# An antibody at the tryptophan of a glutaredoxin domain

A tryptophan marks this site. It follows a proline between two cysteines in the target, a glutaredoxin domain-containing protein, and the binder was an antibody Fv. All structures and outcomes here were computed, so every effect on binding is a prediction.

Target: MKVEMYTLSTCPWCNKTKEFFKEKNIDFNYIDYDLADDEEKKRIIADMRQSAGQTSFPFVKIDDEVVVGYDIDKYEELIAKAS

Starting Fv: VH: QVQLQQSGADLVRPGASVKLSCTASGFKLKNQDIHWVKQRPEQGLEWIGRILPFYNEQKYAPKFQDKATLTADTSSNTAYLQLSSLTSEDTAVYYCGRLEFHASWGQGTTLTVSS VL: DIVMTQSQKLMSTSVGDRVSITCKASQIVRVKIAWYQQKPGQSPKPLIYLASLRDTGVPDRFTGSGSGTDFTLTINNVQSDDLADYFCLQAYQESATFGAGTKLELK

Modelled complex:
Amino acid sequence: MKVEMYTLSTCPWCNKTKEFFKEKNIDFNYIDYDLADDEEKKRIIADMRQSAGQTSFPFVKIDDEVVVGYDIDKYEELIAKAS
Amino acid sequence: QVQLQQSGADLVRPGASVKLSCTASGFKLKNQDIHWVKQRPEQGLEWIGRILPFYNEQKYAPKFQDKATLTADTSSNTAYLQLSSLTSEDTAVYYCGRLEFHASWGQGTTLTVSS
Amino acid sequence: DIVMTQSQKLMSTSVGDRVSITCKASQIVRVKIAWYQQKPGQSPKPLIYLASLRDTGVPDRFTGSGSGTDFTLTINNVQSDDLADYFCLQAYQESATFGAGTKLELK
């Protein structure tokens, strides 16, 4: 199972989402949008708009599925599907 | 349709406490940070604090640390602002809202503190 | 405590003008800046978030720029409906503070 995120470094919901996957012992990668350079910021925004039509954080990819925002129920649903 | 509906105008005496409400529709309050903001007539906006309802976690501006208490009831989809030891300085319009992205503000509650 | 300074309290303009409203943070807030519009008797309306992204339904004549400490809201081709108060907001490190506002009025 592959988990990737776009986050903000000072976003409390982003931190709660990282804690959720850590407590489940699920490895994840993330990019803090607010710390990225201008070129990477543009790429992240384009990816978010193309894949979900939204630019909100946290932005969570679980395999081929996108969850916009903090949604534990949806994360658990997709984790169960991948098992 | 996303909406935040606030309680009606209130008139209270100095020294009392008041509890203002903010009910969400079109989204689940528990998954959103809810902010409270004070605006006095012809003055700017002052951030009071925010709550993370699912975790019952609050952060307050220093000025409001001993004045305001933020709570939420996720089963009724409602956030609350309690103001204590009211003075004339607390006379203002109070807003609840989501502030950063997908921002949505309630209509405001006018509080008047008068002898 | 992060102070947001809008040095212009009042700006006079004409329909069709370009105006720039500035906001300066007392410390680095990166891009966690939003801009709001407020008319008398109304709730603040969102315009810009994350320094430069327009909120839903905001005309493209409103643009936001800046990072770090210096931020600008630019209104191109000012319309009479744009005459309002404009506030910046920082939300860095899970707290927020507002600028004192800039009133935009007709000459």

Residues are numbered sequentially along each chain, without an antibody numbering scheme. Each mutant was made from, and compared with, the best design so far, called the incumbent.

## The tryptophan and the neighbouring loops

Heavy Y55→F/heavy F101→E/light K32→F was more likely to bind than the starting design, by the model, and became the incumbent. In CDR-H2, heavy F55 still lay against target W13, K16 and Y70, though the hydrogen bond to Y70 went with the hydroxyl. In CDR-H3, heavy E101 gave up the ring's packing on target L8 and F57, stayed beside S56, and hydrogen-bonded to the F57 backbone. In CDR-L1, light F32 traded a hydrogen bond to target T10 for contact with L8 and D34, while light R30 gained a hydrogen bond to S9 and a salt bridge to D34. One phenylalanine may have taken over from another at target L8, but no mutation could be credited alone.

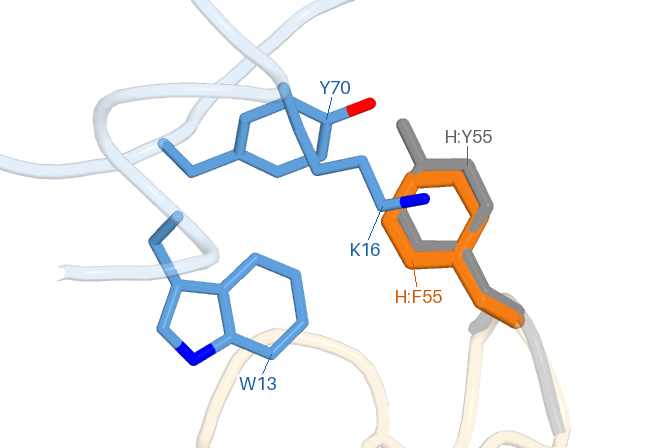
Heavy Y55→F beside target W13, K16 and Y70, with the old side chain gray, the new one orange and target residues blue. Throughout, dashed lines are the polar contacts of just the one model drawn; the description keeps to bonds found in a majority of the models.

Light Q93→G left the predicted likelihood of binding about the same and was not kept. This CDR-L3 glutamine had only grazed target T10. Glycine made no lasting contact, and light F32 now touched T10, so the glutamine side chain seemed dispensable.

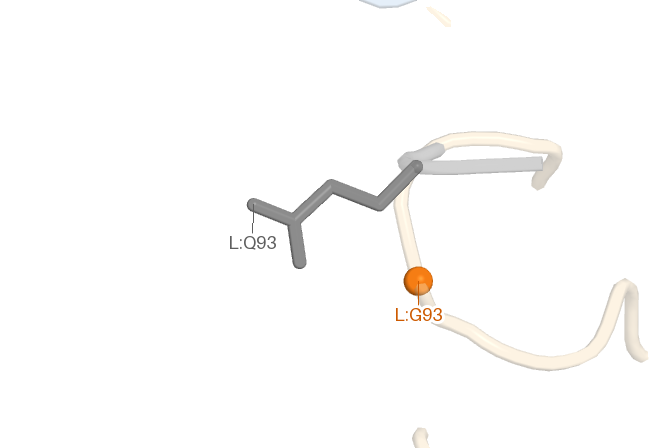
Light Q93→G, with the old binder superimposed on the new pose.

Heavy Q32→N/heavy E101→G/light Y49→R was far less likely to bind, by the model, which could not place it with confidence. Heavy Q32 had merely brushed target W13. Heavy E101, however, had bonded to the target F57 backbone, and the framework residue light Y49 to both backbone and side chain of T55. Disturbing both holds on that loop was a plausible cause.

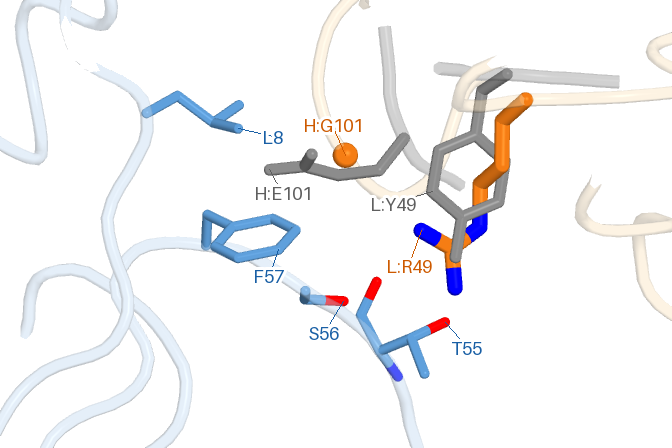
Heavy E101→G and light Y49→R near target L8, T55, S56 and F57, with the mutant overlaid on the earlier pose.

## The charged residues of the target

With light F32→L, the modelled chance of binding hardly moved, and the incumbent stayed. Leucine kept the contact with target D34 and touched T10 instead of L8, while light Y49 lost its bond to the T55 backbone. An aromatic ring was apparently not essential here.

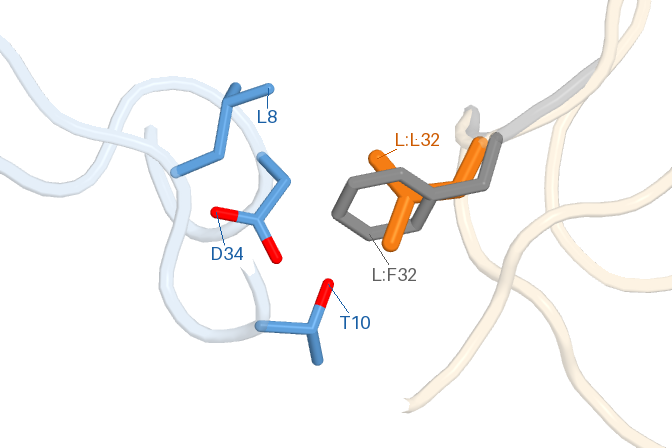
Light F32→L among target L8, T10 and D34.

The model rated heavy F55→W/heavy E57→D/light R30→K far less likely to bind. The larger heavy W55 still met target W13 and K16 but missed Y70. Heavy D57, one methylene shorter than glutamate, lost the salt bridge to K16. Light K30 lost arginine's bonds to target S9 and D34 and only skimmed L35. Each substitution was conservative, yet each shed contacts, suggesting that reach and shape mattered as well as chemical class.

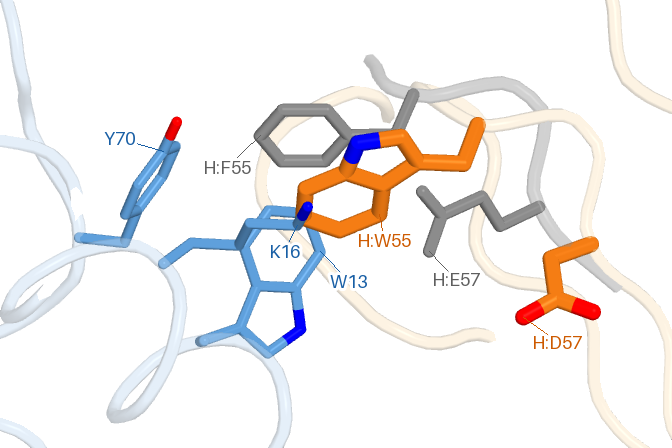
Heavy F55→W and heavy E57→D beside target W13, K16 and Y70.

Light R30→K/light V31→R/light F32→Y also made binding much less likely in the model. No reliable pose emerged. The original trio had covered target L8, S9, D34, L35 and K41. An arginine at light 31 might have been repelled by target K41, though that mutation was never tested alone.

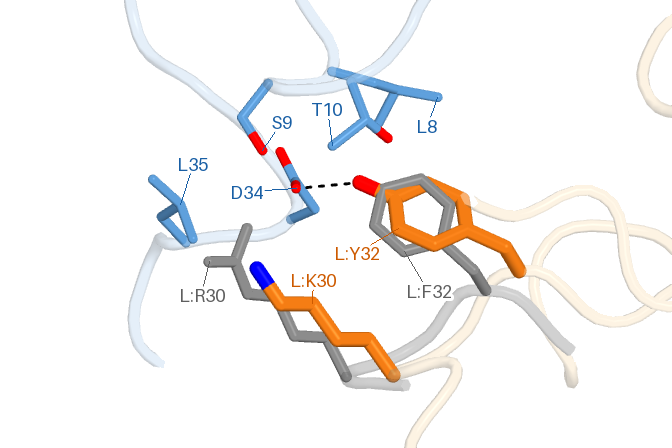
Light F32→Y and light R30→K near target L8, S9, T10, D34 and L35.

## The hydrophobic patch and the proline

Light L50→R alone left the Fv far less likely to bind, by the model, and without a dependable pose. This CDR-L2 leucine had nestled against target L8, Y33 and F57. Arginine probably forced a long, charged side chain into a hydrophobic patch that could not repay the cost of stripping away its water.

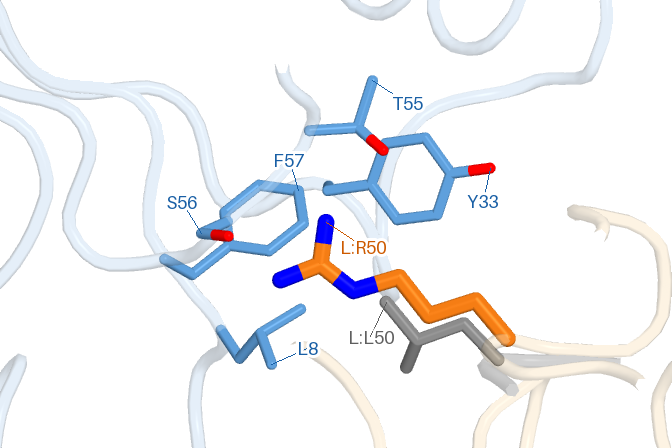
Light L50→R near target L8, Y33, T55, S56 and F57, with the mutant overlaid on the earlier pose.

For heavy L52→F/heavy E101→M/light S52→T, predicted binding became far less likely, and the placement was uncertain. Heavy L52 had rested on target P12 and W13, where a ring might have been too bulky. Methionine could not reproduce the hydrogen bonding of heavy E101. Light S52 had made no regular contact with the target.

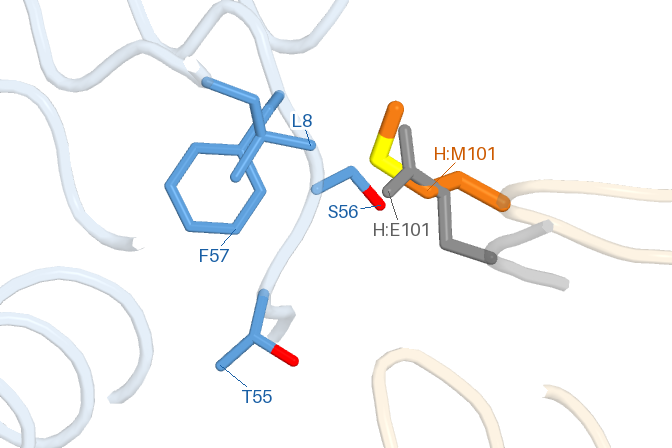
Heavy E101→M near target L8, T55, S56 and F57.

Heavy N31→D/heavy L52→D/light Y49→M/light Y92→F was much less likely to bind in the model, which settled on no trustworthy complex. Heavy N31 had lightly touched target W13 and Y70, and light Y92 had leaned on T10. The likelier liabilities were a carboxylate at heavy 52, facing the rings of target P12 and W13, and the loss of the light Y49 hydroxyl beside T55.

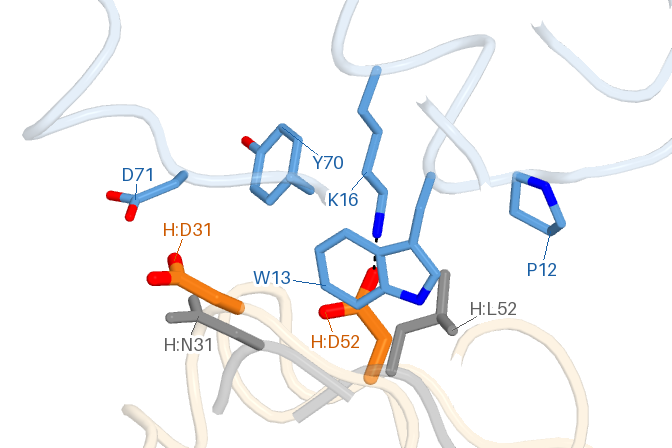
Heavy L52→D and heavy N31→D near target P12, W13, K16, Y70 and D71.

Light E94→N made the Fv more likely to bind, by the model, and was carried forward. Both side chains lay against target P12, so the contacts did not explain the gain. A neutral amide may simply have been easier than a charge to shelter beside proline.

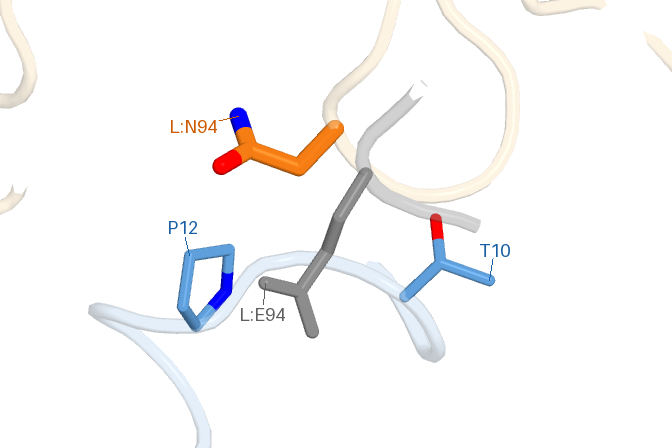
Light E94→N beside target T10 and P12.

By the model, heavy L52→I/heavy E57→V/light F32→I/light Y49→L was far less likely to bind than this new incumbent. Its pose was unresolved. Valine could not form the salt bridge to target K16, nor leucine the side-chain hydrogen bonds to T55. The isoleucines also changed the shapes offered to target P12 and W13 on one side, and L8 and D34 on the other.

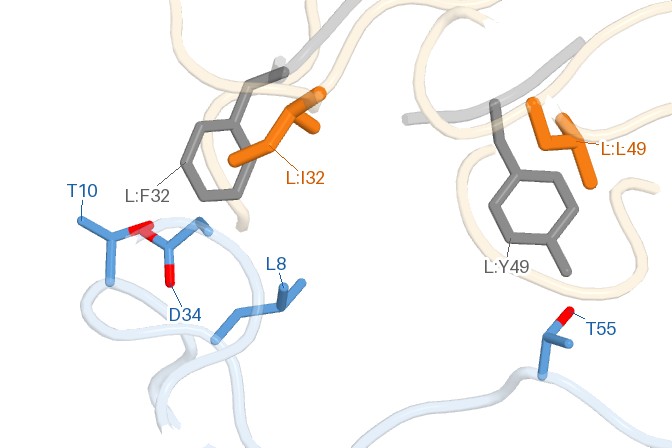
Light F32→I and light Y49→L near target L8, T10, D34 and T55.

Heavy L52→Y/light Y49→N/light L50→F/light L53→A came out far less likely to bind, with no convincing modelled pose. Rings replaced the leucines facing target P12 and W13 and the L8, Y33 and F57 patch, possibly crowding both. Asparagine and alanine may have been too short to reach target T55 and I45, respectively.

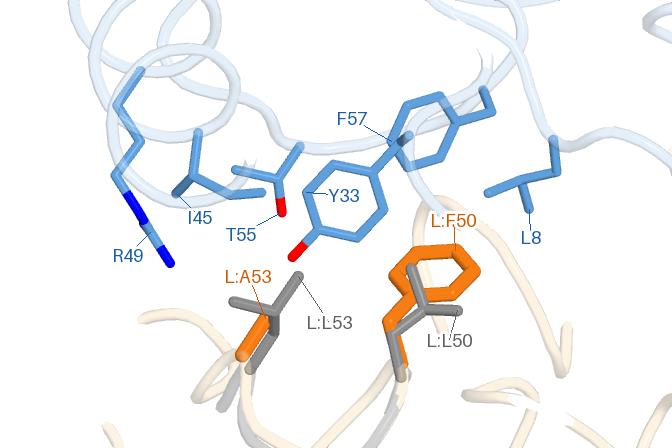
Light L50→F and light L53→A near target L8, Y33, I45, R49, T55 and F57.

## The first loop of each chain

Heavy K30→F was far less likely to bind, by the model. Either side chain only grazed target W13, but neighbouring contacts shifted. Heavy F54 gained W13 as heavy L52 lost it, heavy F55 exchanged target Y70 for P12, and the salt bridge from heavy E57 to K16 broke. A peripheral mutation had apparently unsettled CDR-H2.

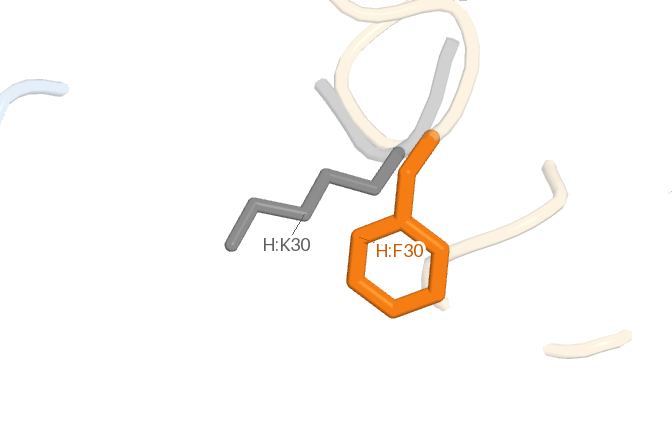
Heavy K30→F, with the old binder superimposed on the new pose.

The model judged heavy Q32→K/light R30→Y/light D55→Q/light A91→Y more likely to bind, and it became the incumbent. Light Y30 kept the contact with target L35 but gave up arginine's bonds to S9 and D34. Heavy K32, like the glutamine, only brushed target W13, and light positions 55 and 91 had no steady contact before or after. Heavy E101 replaced heavy H102 in hydrogen-bonding to target S56. These contacts offered no clear reason for the gain, but the salt bridge to D34 was evidently expendable in this combination.

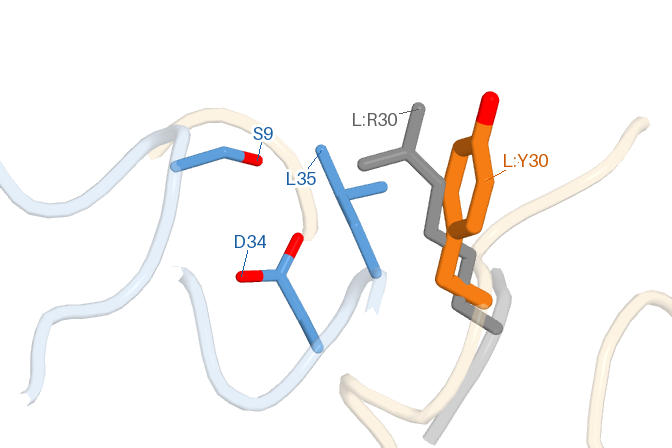
Light R30→Y beside target S9, D34 and L35.

Light Y30→E was less likely to bind in the model and was discarded. It exchanged packing on target L35 for a negative charge near D34, which probably repelled it. The hydrogen bond to target S56 also reverted from heavy E101 to H102.

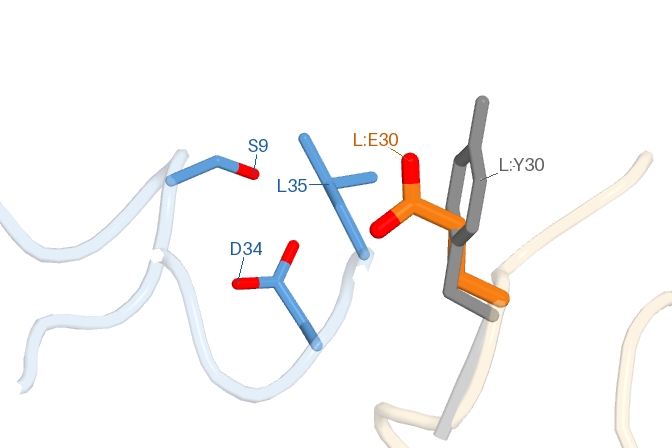
Light Y30→E beside target S9, D34 and L35.

## The whole interface

The best design carried heavy Q32→K/Y55→F/F101→E and light R30→Y/K32→F/D55→Q/A91→Y/E94→N. By the model, it was far more likely to bind than the starting Fv, and its interface was confidently predicted.

Final Fv: VH: QVQLQQSGADLVRPGASVKLSCTASGFKLKNKDIHWVKQRPEQGLEWIGRILPFFNEQKYAPKFQDKATLTADTSSNTAYLQLSSLTSEDTAVYYCGRLEEHASWGQGTTLTVSS VL: DIVMTQSQKLMSTSVGDRVSITCKASQIVYVFIAWYQQKPGQSPKPLIYLASLRQTGVPDRFTGSGSGTDFTLTINNVQSDDLADYFCLQYYQNSATFGAGTKLELK

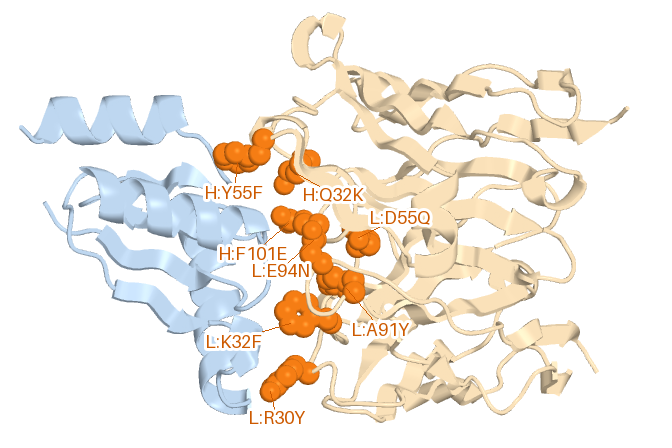
The final complex, with the target pale blue, the binder pale orange and side chains that differ from the start as orange spheres.

The predictions favored hydrophobic cover for two parts of the target: heavy L52, F54 and F55 around P12, W13 and Y70, and light L50 on L8, Y33 and F57, with light L53 on nearby I45. They favored polar partners elsewhere: light Y49 and heavy E101 hydrogen-bonding to the target loop at T55 and S56, and heavy E57 reaching K16. Most of these preferences rested on retained contacts and combined mutations.

Single mutations gave firmer predictions. They supported phenylalanine or leucine at light 32, asparagine over glutamate at light 94 beside target P12, and tyrosine over glutamate at light 30 beside D34 and L35. They argued against arginine in the hydrophobic patch, an acid near target D34, and phenylalanine at heavy 30, at the edge of the contacts around W13.